User: Which surface of its target does this 93-residue minibinder cover? The target is an HTH luxR-type domain-containing protein from the PVC group.

Target sequence: MKQRVLLQVGESSDGEVPPDLTLLSNRELEVFQLIGRGRQTREIADSLNLSVKTIETYRGNIKAKLKLDTSTDLICRAVRWAVEQGLQ

Starting binder: SIAERKAEVERLVARLKSGRRIAFAVLREVQADLREAQRELRREAGSEEEFERESRETQRESDANERKVLRLLRSIRRSLDEADEQLEELDAQ

Backbone model:
């Protein structure tokens, strides 16, 4: 049994929030998680009872805090974190 | 237990496959955005030189985004291969 695979599967328990993500507010982190699950801006707005414009503002703030240049950067980073967490 | 371990790996596989679907969707959008941007540049350029300059810049930005998505896809594929190997080992026990 490879120990490395076990750690990858349960990785979220020990390193659950990377240092750069600690810069995000609770609401920003919530938006970031939904992006990593493939939710579109309108879907996120609907689920959080916020306007689309408000979600776009959160996306801009997240990009600034994480030093991400593009929406592609944002989505890829969010997906990578979602995969690394192994959370349900 | 072996059953618990297998279930954990299967959950990881499901998350990886979801990430793969999202990454492919992003790749399609990056490619579609490039095509639309180039059509717009052709319509707006005042000279062939202006079009070529702006089109090269747009192409470089699109290529950079595409490389980021492809890097993510390769990482996911590697993790899926490792997870499949783990499931085979657990099934052999």
């Amino acid at each position: 049994m490879k120990q490395r695979v076990l750690l990858q599967v349960g990785e979220s328990s020990d390193g659950e929030v990377p240092p750069d993500l600690t810069l995000l507010s609770n609401r920003e982190l919530e938006v970031f998680q939904l992006i990593g699950r493939g939710r579109q801006t309108r879907e996120i707005a609907d689920s959080l009872n916020l306007s689309v414009k408000t979600i776009e503002t959160y996306r801009g703030n997240i990009k600034a805090k994480l030093k991400l240049d593009t929406s592609t950067d944002l989505i890829c980073r969010a997906v990578r974190w979602a995969v690394e967490q192994g959370l349900q | 237990s072996i059953a618990e371990r297998k279930a954990e790996v299967e959950r990881l596989v499901a998350r990886l496959k979801s990430g793969r679907r999202i990454a492919f969707a992003v790749l399609r959008e990056v490619q579609a955005d490039l095509r639309e941007a180039q059509r717009e540049l052709r319509r707006e350029a005042g000279s062939e030189e202006e079009f070529e300059r702006e089109s090269r810049e747009t192409q470089r930005e699109s290529d950079a985004n595409e490389r980021k998505v492809l890097r993510l896809l390769r990482s996911i594929r590697r993790s899926l291969d490792e997870a499949d190997e783990q499931l085979e080992e657990l099934d052999a026990q």

Expert: Mainly the target's C-terminal helix, from Thr72 to Val83, and nearby Arg37 and Gly38. The binder's first helix lays Leu16, Ile22 and Val26 against this patch. Its second contributes Val69 and Leu72, plus polar links from Asn65 and Lys68. Every structure and outcome here is computed, and no affinity is measured.

User: What happens to the binder with isoleucine in place of Val69, which rests on target Cys76, and aspartate in place of Glu85, which has no steady contact?

Expert: The modelled interface deteriorates sharply, leaving no reliable pose. Isoleucine's extra carbon may crowd the site, though the two mutations cannot be separated.

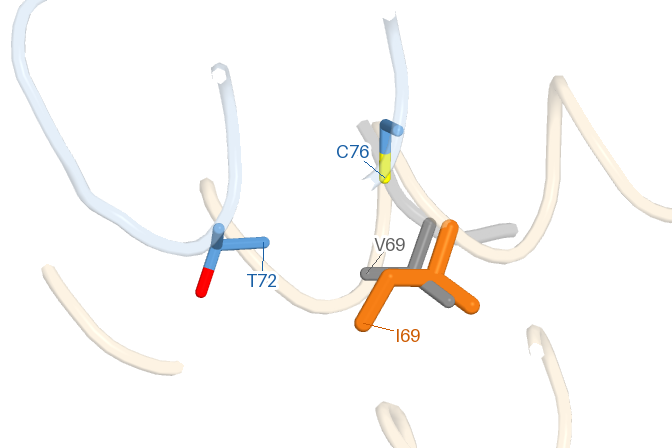
Isoleucine in place of Val69 near target Thr72 and Cys76, with the old side chain gray, the new one orange and target residues blue. The close-ups each come from a single predicted structure, whose polar contacts are dashed; a bond that most other predictions lack is treated as absent in the text.

User: Next come threonine in place of Val9, isoleucine in place of Arg11, asparagine in place of Arg15 and methionine in place of Ile22.

Expert: The first two lack steady contacts. Arg15 meets target Ala82 and Val83, while Ile22 covers target Arg37, Gly38 and Val79. Predicted binding is greatly reduced, and no dependable pose emerges. Flexible methionine may fit less snugly than branched isoleucine.

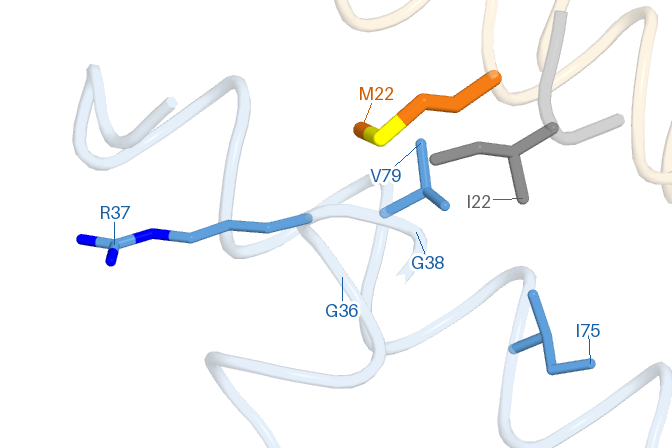
Methionine in place of Ile22, near target Arg37, Gly38 and Val79.

User: And tyrosine in place of Leu12, which grazes target Val83, with lysine in place of Ala64, which has no partner?

Expert: The modelled interface improves, making this the current lead. In a shifted pose, Tyr12 lies on target Gly86 and Leu87, and Lys64 brushes target Asp69. The ring's broader surface and the complementary charge could both help.

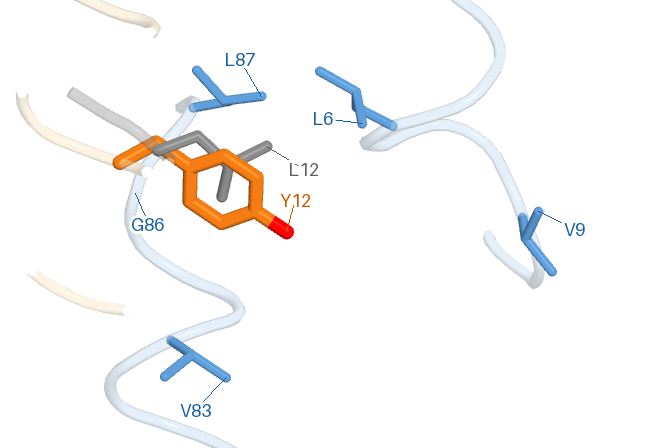
Tyrosine in place of Leu12, near target Val83, Gly86 and Leu87.

User: What about tyrosine in place of Val26, on target Thr72 and Ile75, and tryptophan in place of Leu72, on target Cys76, Val79 and Arg80?

Expert: This design is far less likely to bind, by the model. Tyr26 hydrogen-bonds to target Thr72, but Trp72 trades target Arg80 for Ile75 as the binder moves. Two large rings may be too much for this closely packed surface.

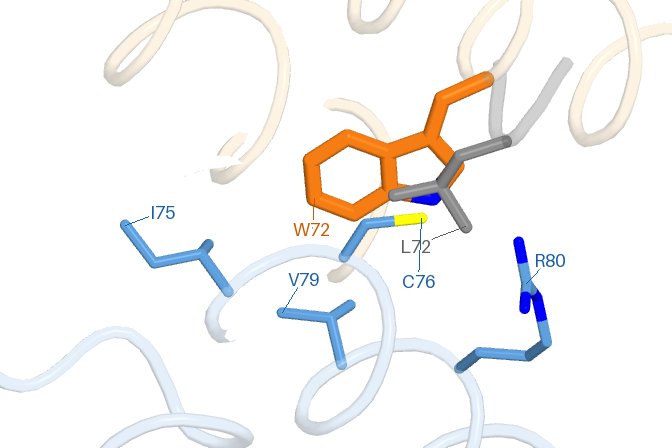
Tryptophan in place of Leu72, near target Ile75, Cys76, Val79 and Arg80.

User: Suppose we put leucine in place of Arg5, leucine in place of Tyr12, alanine in place of Asn65 and alanine in place of Ser75.

Expert: Arg5 and Tyr12 reach target Leu87, Asn65 sits on target Thr72, and Ser75 skims target Arg80. The step is expected to reduce affinity greatly. Leu12 keeps target Leu87 but loses Gly86, and positions 5 and 75 disengage, so lost coverage is a plausible cause.

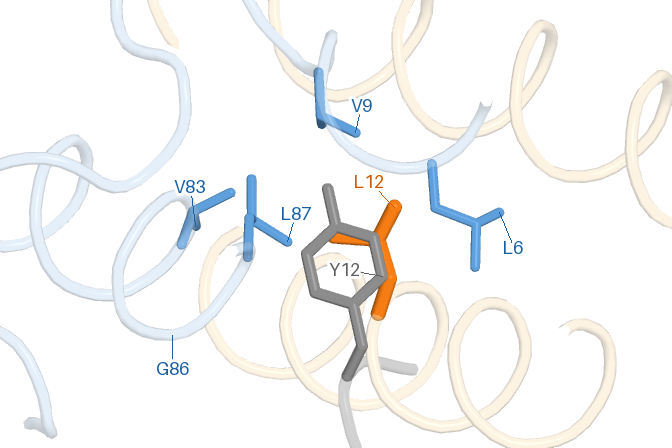
Leucine in place of Tyr12, near target Gly86 and Leu87.

User: How about methionine in place of Val9, still without a partner, and glutamine in place of Val69, now lightly touching target Thr72 and Cys76?

Expert: Predicted binding falls steeply, with no trustworthy pose. Position 69 may have little room for anything longer than valine.

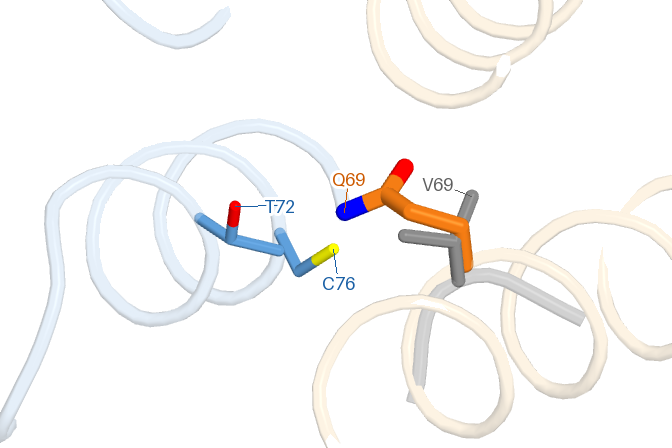
Glutamine in place of Val69, laid onto the earlier pose near target Thr72 and Cys76.

User: Binder Arg15 now hydrogen-bonds to the backbone of target Gly86, and Leu16 rests on target Val83. What of glutamine in place of Arg15 and threonine in place of Leu16?

Expert: The modelled interface deteriorates. Thr16 keeps its partner, but Gln15 only grazes target Ala82 and Val83. Arginine's reach and charge probably suit the exposed carbonyls at this helix end.

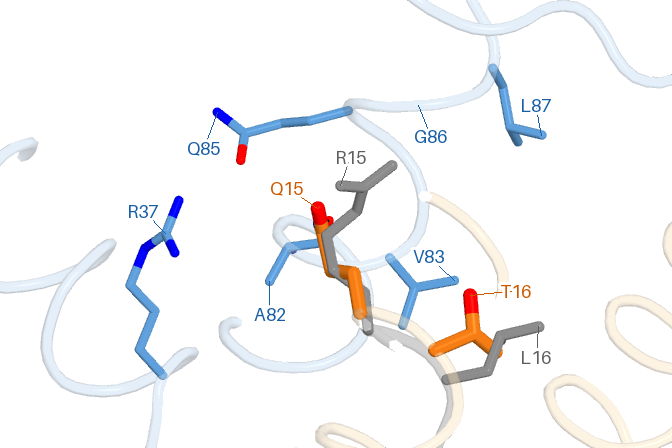
Glutamine in place of Arg15 and threonine in place of Leu16, near target Ala82, Val83 and Gly86.

User: Consider leucine in place of Tyr12, threonine in place of Ile22, isoleucine in place of Val69 and glutamate in place of Gln86.

Expert: The first three touch the target as before; Gln86 has no steady contact. Predicted binding is much reduced. Leu12 loses target Gly86, Thr22 loses target Arg37, and binder Leu72 leaves target Arg80. Packing seems to thin in several places together.

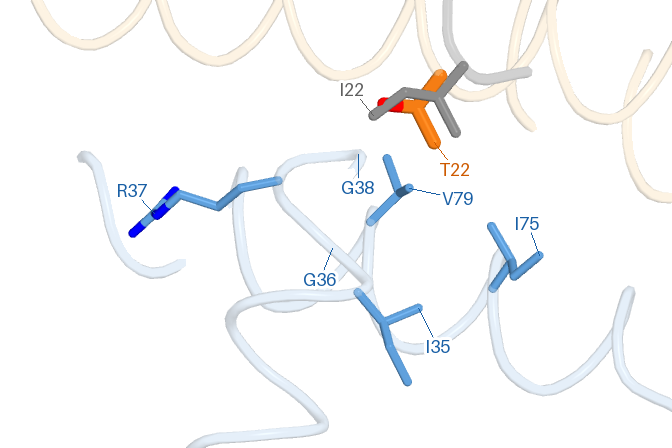
Threonine in place of Ile22, near target Arg37, Gly38 and Val79.

User: What if isoleucine in place of Val69 comes with threonine in place of Arg5? Both old residues touch the target only lightly.

Expert: The pair is expected to reduce affinity. The pose shifts, Thr5 misses target Leu87, and Ile69 meets target Thr72 without Cys76. That again suggests crowding at 69, without isolating it.

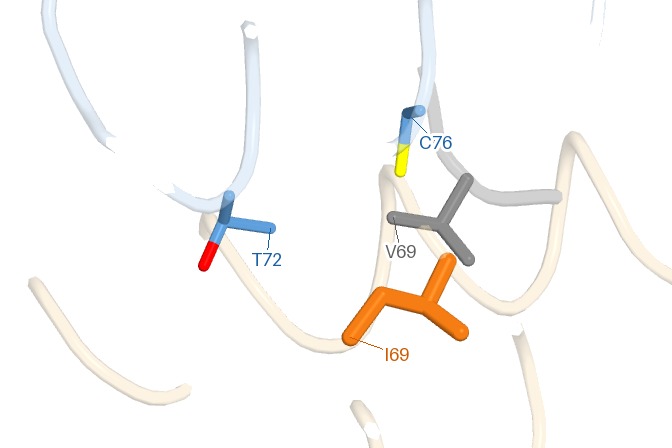
Isoleucine in place of Val69, near target Thr72 and Cys76.

User: Now take glutamine in place of Gly19, serine in place of Ile22, glutamine in place of Leu72 and arginine in place of Gln93.

Expert: Gly19, Ile22 and Leu72 all touch target Val79, the glycine only faintly; Gln93 has no partner. Binding becomes far less likely, by the model, and no pose is convincing. Polar side chains probably cover that hydrophobic valine poorly.

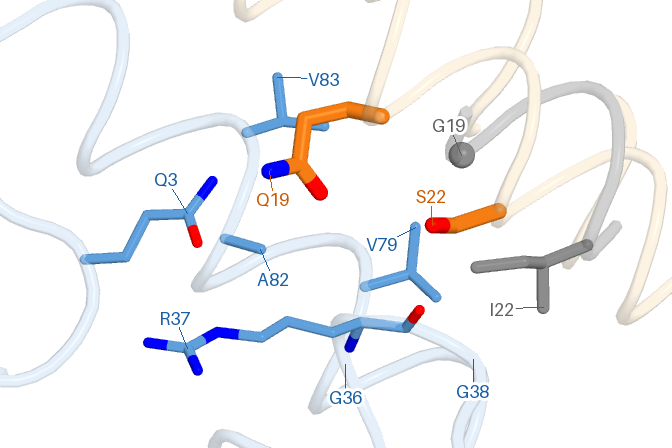
Serine in place of Ile22 and glutamine in place of Gly19, near target Gly38, Val79 and Val83.

User: And aspartate in place of Val26, on target Thr72 and Ile75, with asparagine in place of Lys68, which salt-bridges target Asp73?

Expert: Predicted binding is reduced. Asn68 hydrogen-bonds to target Asp73, and binder Lys64 gains a salt bridge to target Asp69. Asp26 bonds to target Thr72 but abandons Ile75, so a charge beside that nonpolar residue may be the cost.

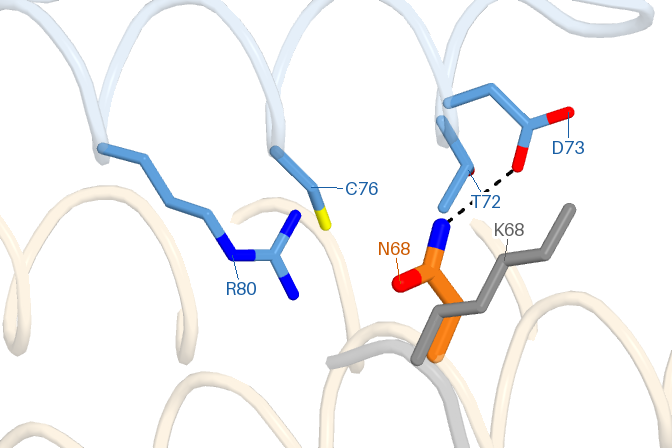
Asparagine in place of Lys68, near target Asp73 and Cys76.

User: What follows from phenylalanine in place of Arg15, asparagine in place of Leu16, threonine in place of Val30 and asparagine in place of Ser75?

Expert: The originals meet target Gly86, Val83, Thr72 and Arg80 respectively, the last two faintly. The modelled interface deteriorates badly. Phe15 cannot donate the backbone hydrogen bond, Asn16 sets an amide against target Val83, and binder Leu72 loses target Arg80. Each could contribute.

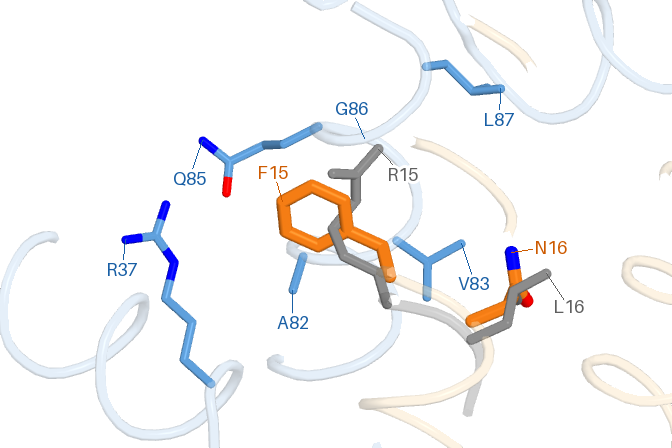
Phenylalanine in place of Arg15 and asparagine in place of Leu16, near target Val83 and Gly86.

User: How do glutamate in place of Arg5, which brushes target Leu87, and arginine in place of Glu82, currently without a partner, fare?

Expert: They are expected to enhance affinity, and both enter the current lead. The pose shifts, but neither new residue touches the target steadily, so the contacts leave the gain unexplained.

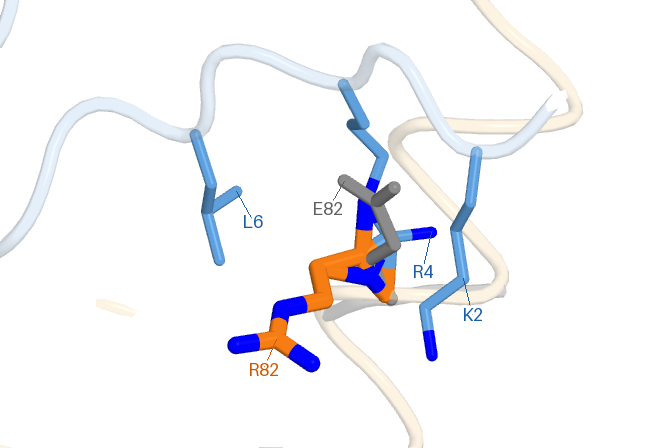
Arginine in place of Glu82, with the old binder laid onto the new pose near target Lys2, Arg4 and Leu6.

User: What about phenylalanine in place of Glu4 and aspartate in place of Ala83, where neither original has a steady contact?

Expert: The design is less likely to bind, by the model. Both positions stay uninvolved, yet binder Arg15 loses a hydrogen bond it has in the current lead, to the backbone of target Ala82. Any effect appears indirect.

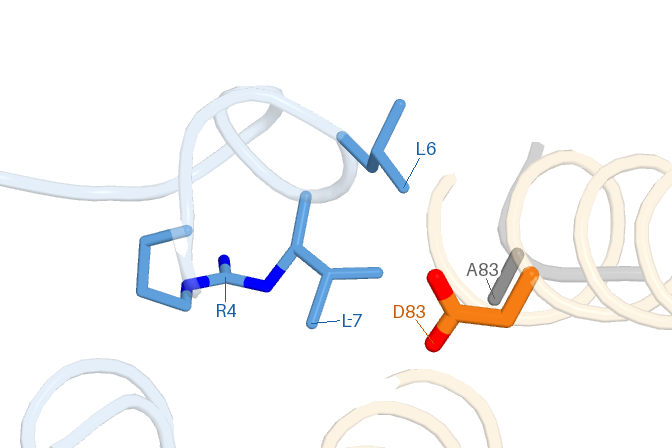
Aspartate in place of Ala83, with target Arg4, Leu6 and Leu7.

User: Then there are leucine in place of Ser18, glutamate in place of Phe24, arginine in place of Glu36 and asparagine in place of Lys68.

Expert: Only Lys68 has a steady partner, target Asp73. Predicted binding is improved, and all four join the current lead. Asn68 hydrogen-bonds to that aspartate, and Leu18 grazes target Arg37. Binder Lys64 salt-bridges target Asp69, while Val69 settles on target Cys76. The Lys64 bridge accompanies Asn68 both times, hinting that the shorter residue reseats this helix, though credit remains shared.

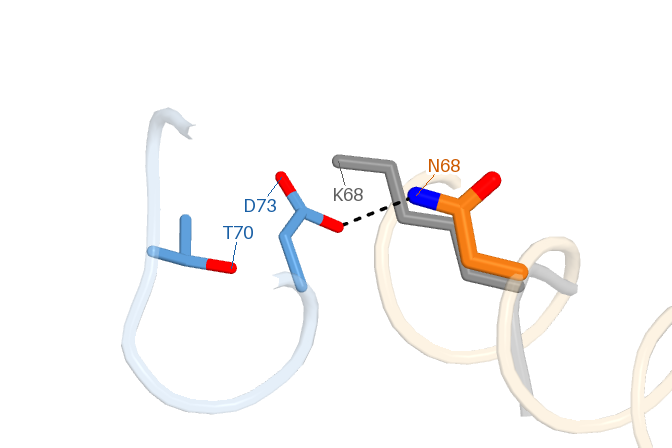
Asparagine in place of Lys68, near target Thr70 and Asp73.

User: And leucine in place of Tyr12, threonine in place of Ile22, threonine in place of Val26 and alanine in place of Arg71?

Expert: Tyr12 now only skims target Val83, Ile22 and Val26 retain their partners, and Arg71 has none. The modelled interface deteriorates. Leu12 finds target Val5 and Leu6, but Thr22 loses target Arg37, and Thr26 has only faint contact with target Thr72 and Ile75. Weaker hydrophobic packing is the likely reason.

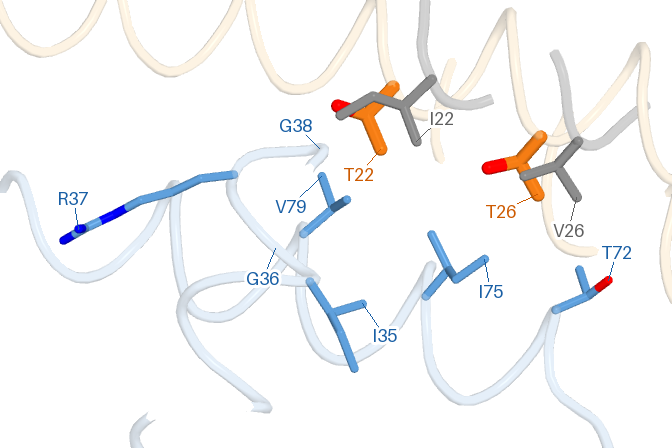
Threonine in place of both Ile22 and Val26, near target Arg37, Thr72, Ile75 and Val79.

User: What of glutamate in place of Arg15, lying on target Gly86, and histidine in place of Asn65, which hydrogen-bonds to target Thr70?

Expert: A large loss of affinity is predicted, with no settled pose. Negative charge may suit the helix-end carbonyls poorly, and histidine may disrupt the bond to target Thr70.

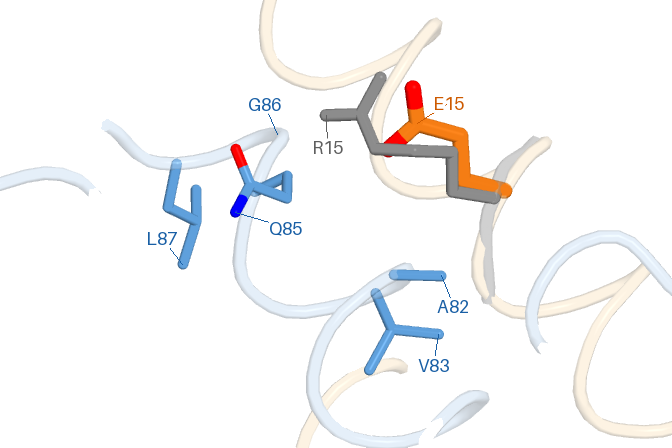
Glutamate in place of Arg15, laid onto the earlier pose near target Val83 and Gly86.

User: Suppose instead isoleucine in place of Arg15, on target Gly86, and proline in place of Leu72, on target Cys76, Val79 and Arg80.

Expert: The modelled interface deteriorates severely, and the binder cannot be placed reliably. Proline probably distorts the second helix while removing a central contact, though losing arginine may also matter.

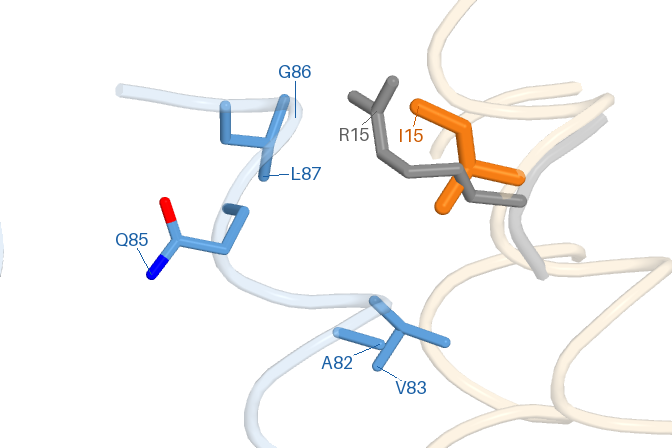
Isoleucine in place of Arg15, laid onto the earlier pose near target Val83 and Gly86.

User: And leucine in place of Val26, against target Thr72 and Ile75, with lysine in place of the partnerless Arg71?

Expert: Predicted binding is essentially unchanged, so the current lead stays. Leu26 keeps both contacts, and Lys71 gains none. Position 26 apparently tolerates a slightly larger aliphatic side chain.

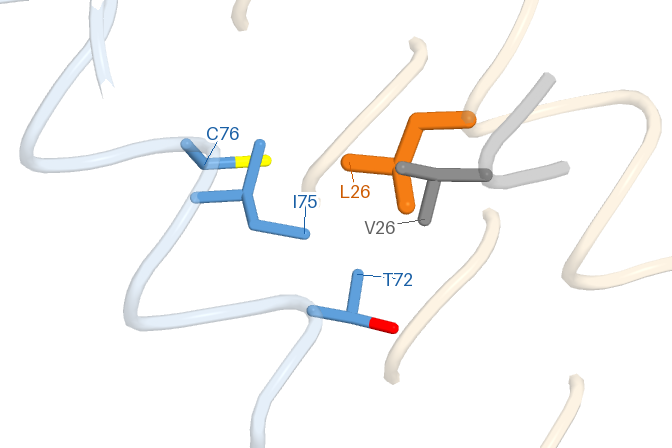
Leucine in place of Val26, near target Thr72, Ile75 and Cys76.

User: Which design is best overall, and what does this target want?

Expert: The best carries Glu5, Tyr12, Leu18, Glu24, Arg36, Lys64, Asn68 and Arg82. Its interface is confidently modelled, and its predicted binding is far better than the start's.

Final binder: SIAEEKAEVERYVARLKLGRRIAEAVLREVQADLRRAQRELRREAGSEEEFERESRETQRESDKNERNVLRLLRSIRRSLDRADEQLEELDAQ

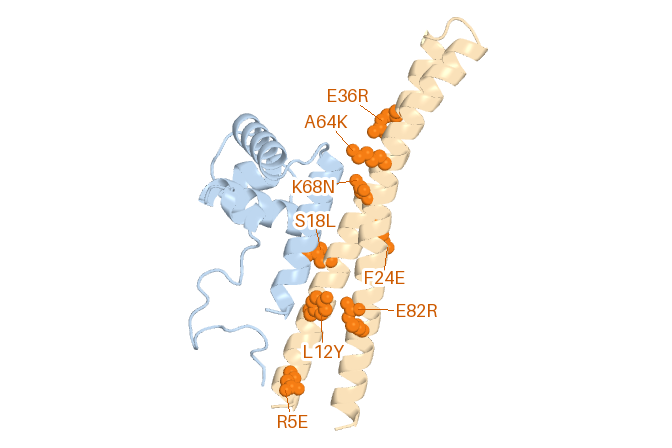
The final complex, with the target pale blue, the binder pale orange and side chains that differ from the start as orange spheres.

The predictions favor a central patch of modest aliphatic side chains: binder Leu16 on target Val83, Ile22 and Leu72 around target Val79, valine or leucine at 26 on target Ile75, and Val69 on target Cys76. At one edge they favor polar partners, with binder Lys64, Asn65 and Asn68 meeting target Asp69, Thr70 and Asp73. At the other, they favor keeping binder Arg15 by target Gly86, with tyrosine at 12.

Because mutations come in groups, these preferences are inferences. The predictions argue against polar residues in the central patch, large rings at 26 and 72 together, anything bigger than valine at 69, and proline in the contact helix.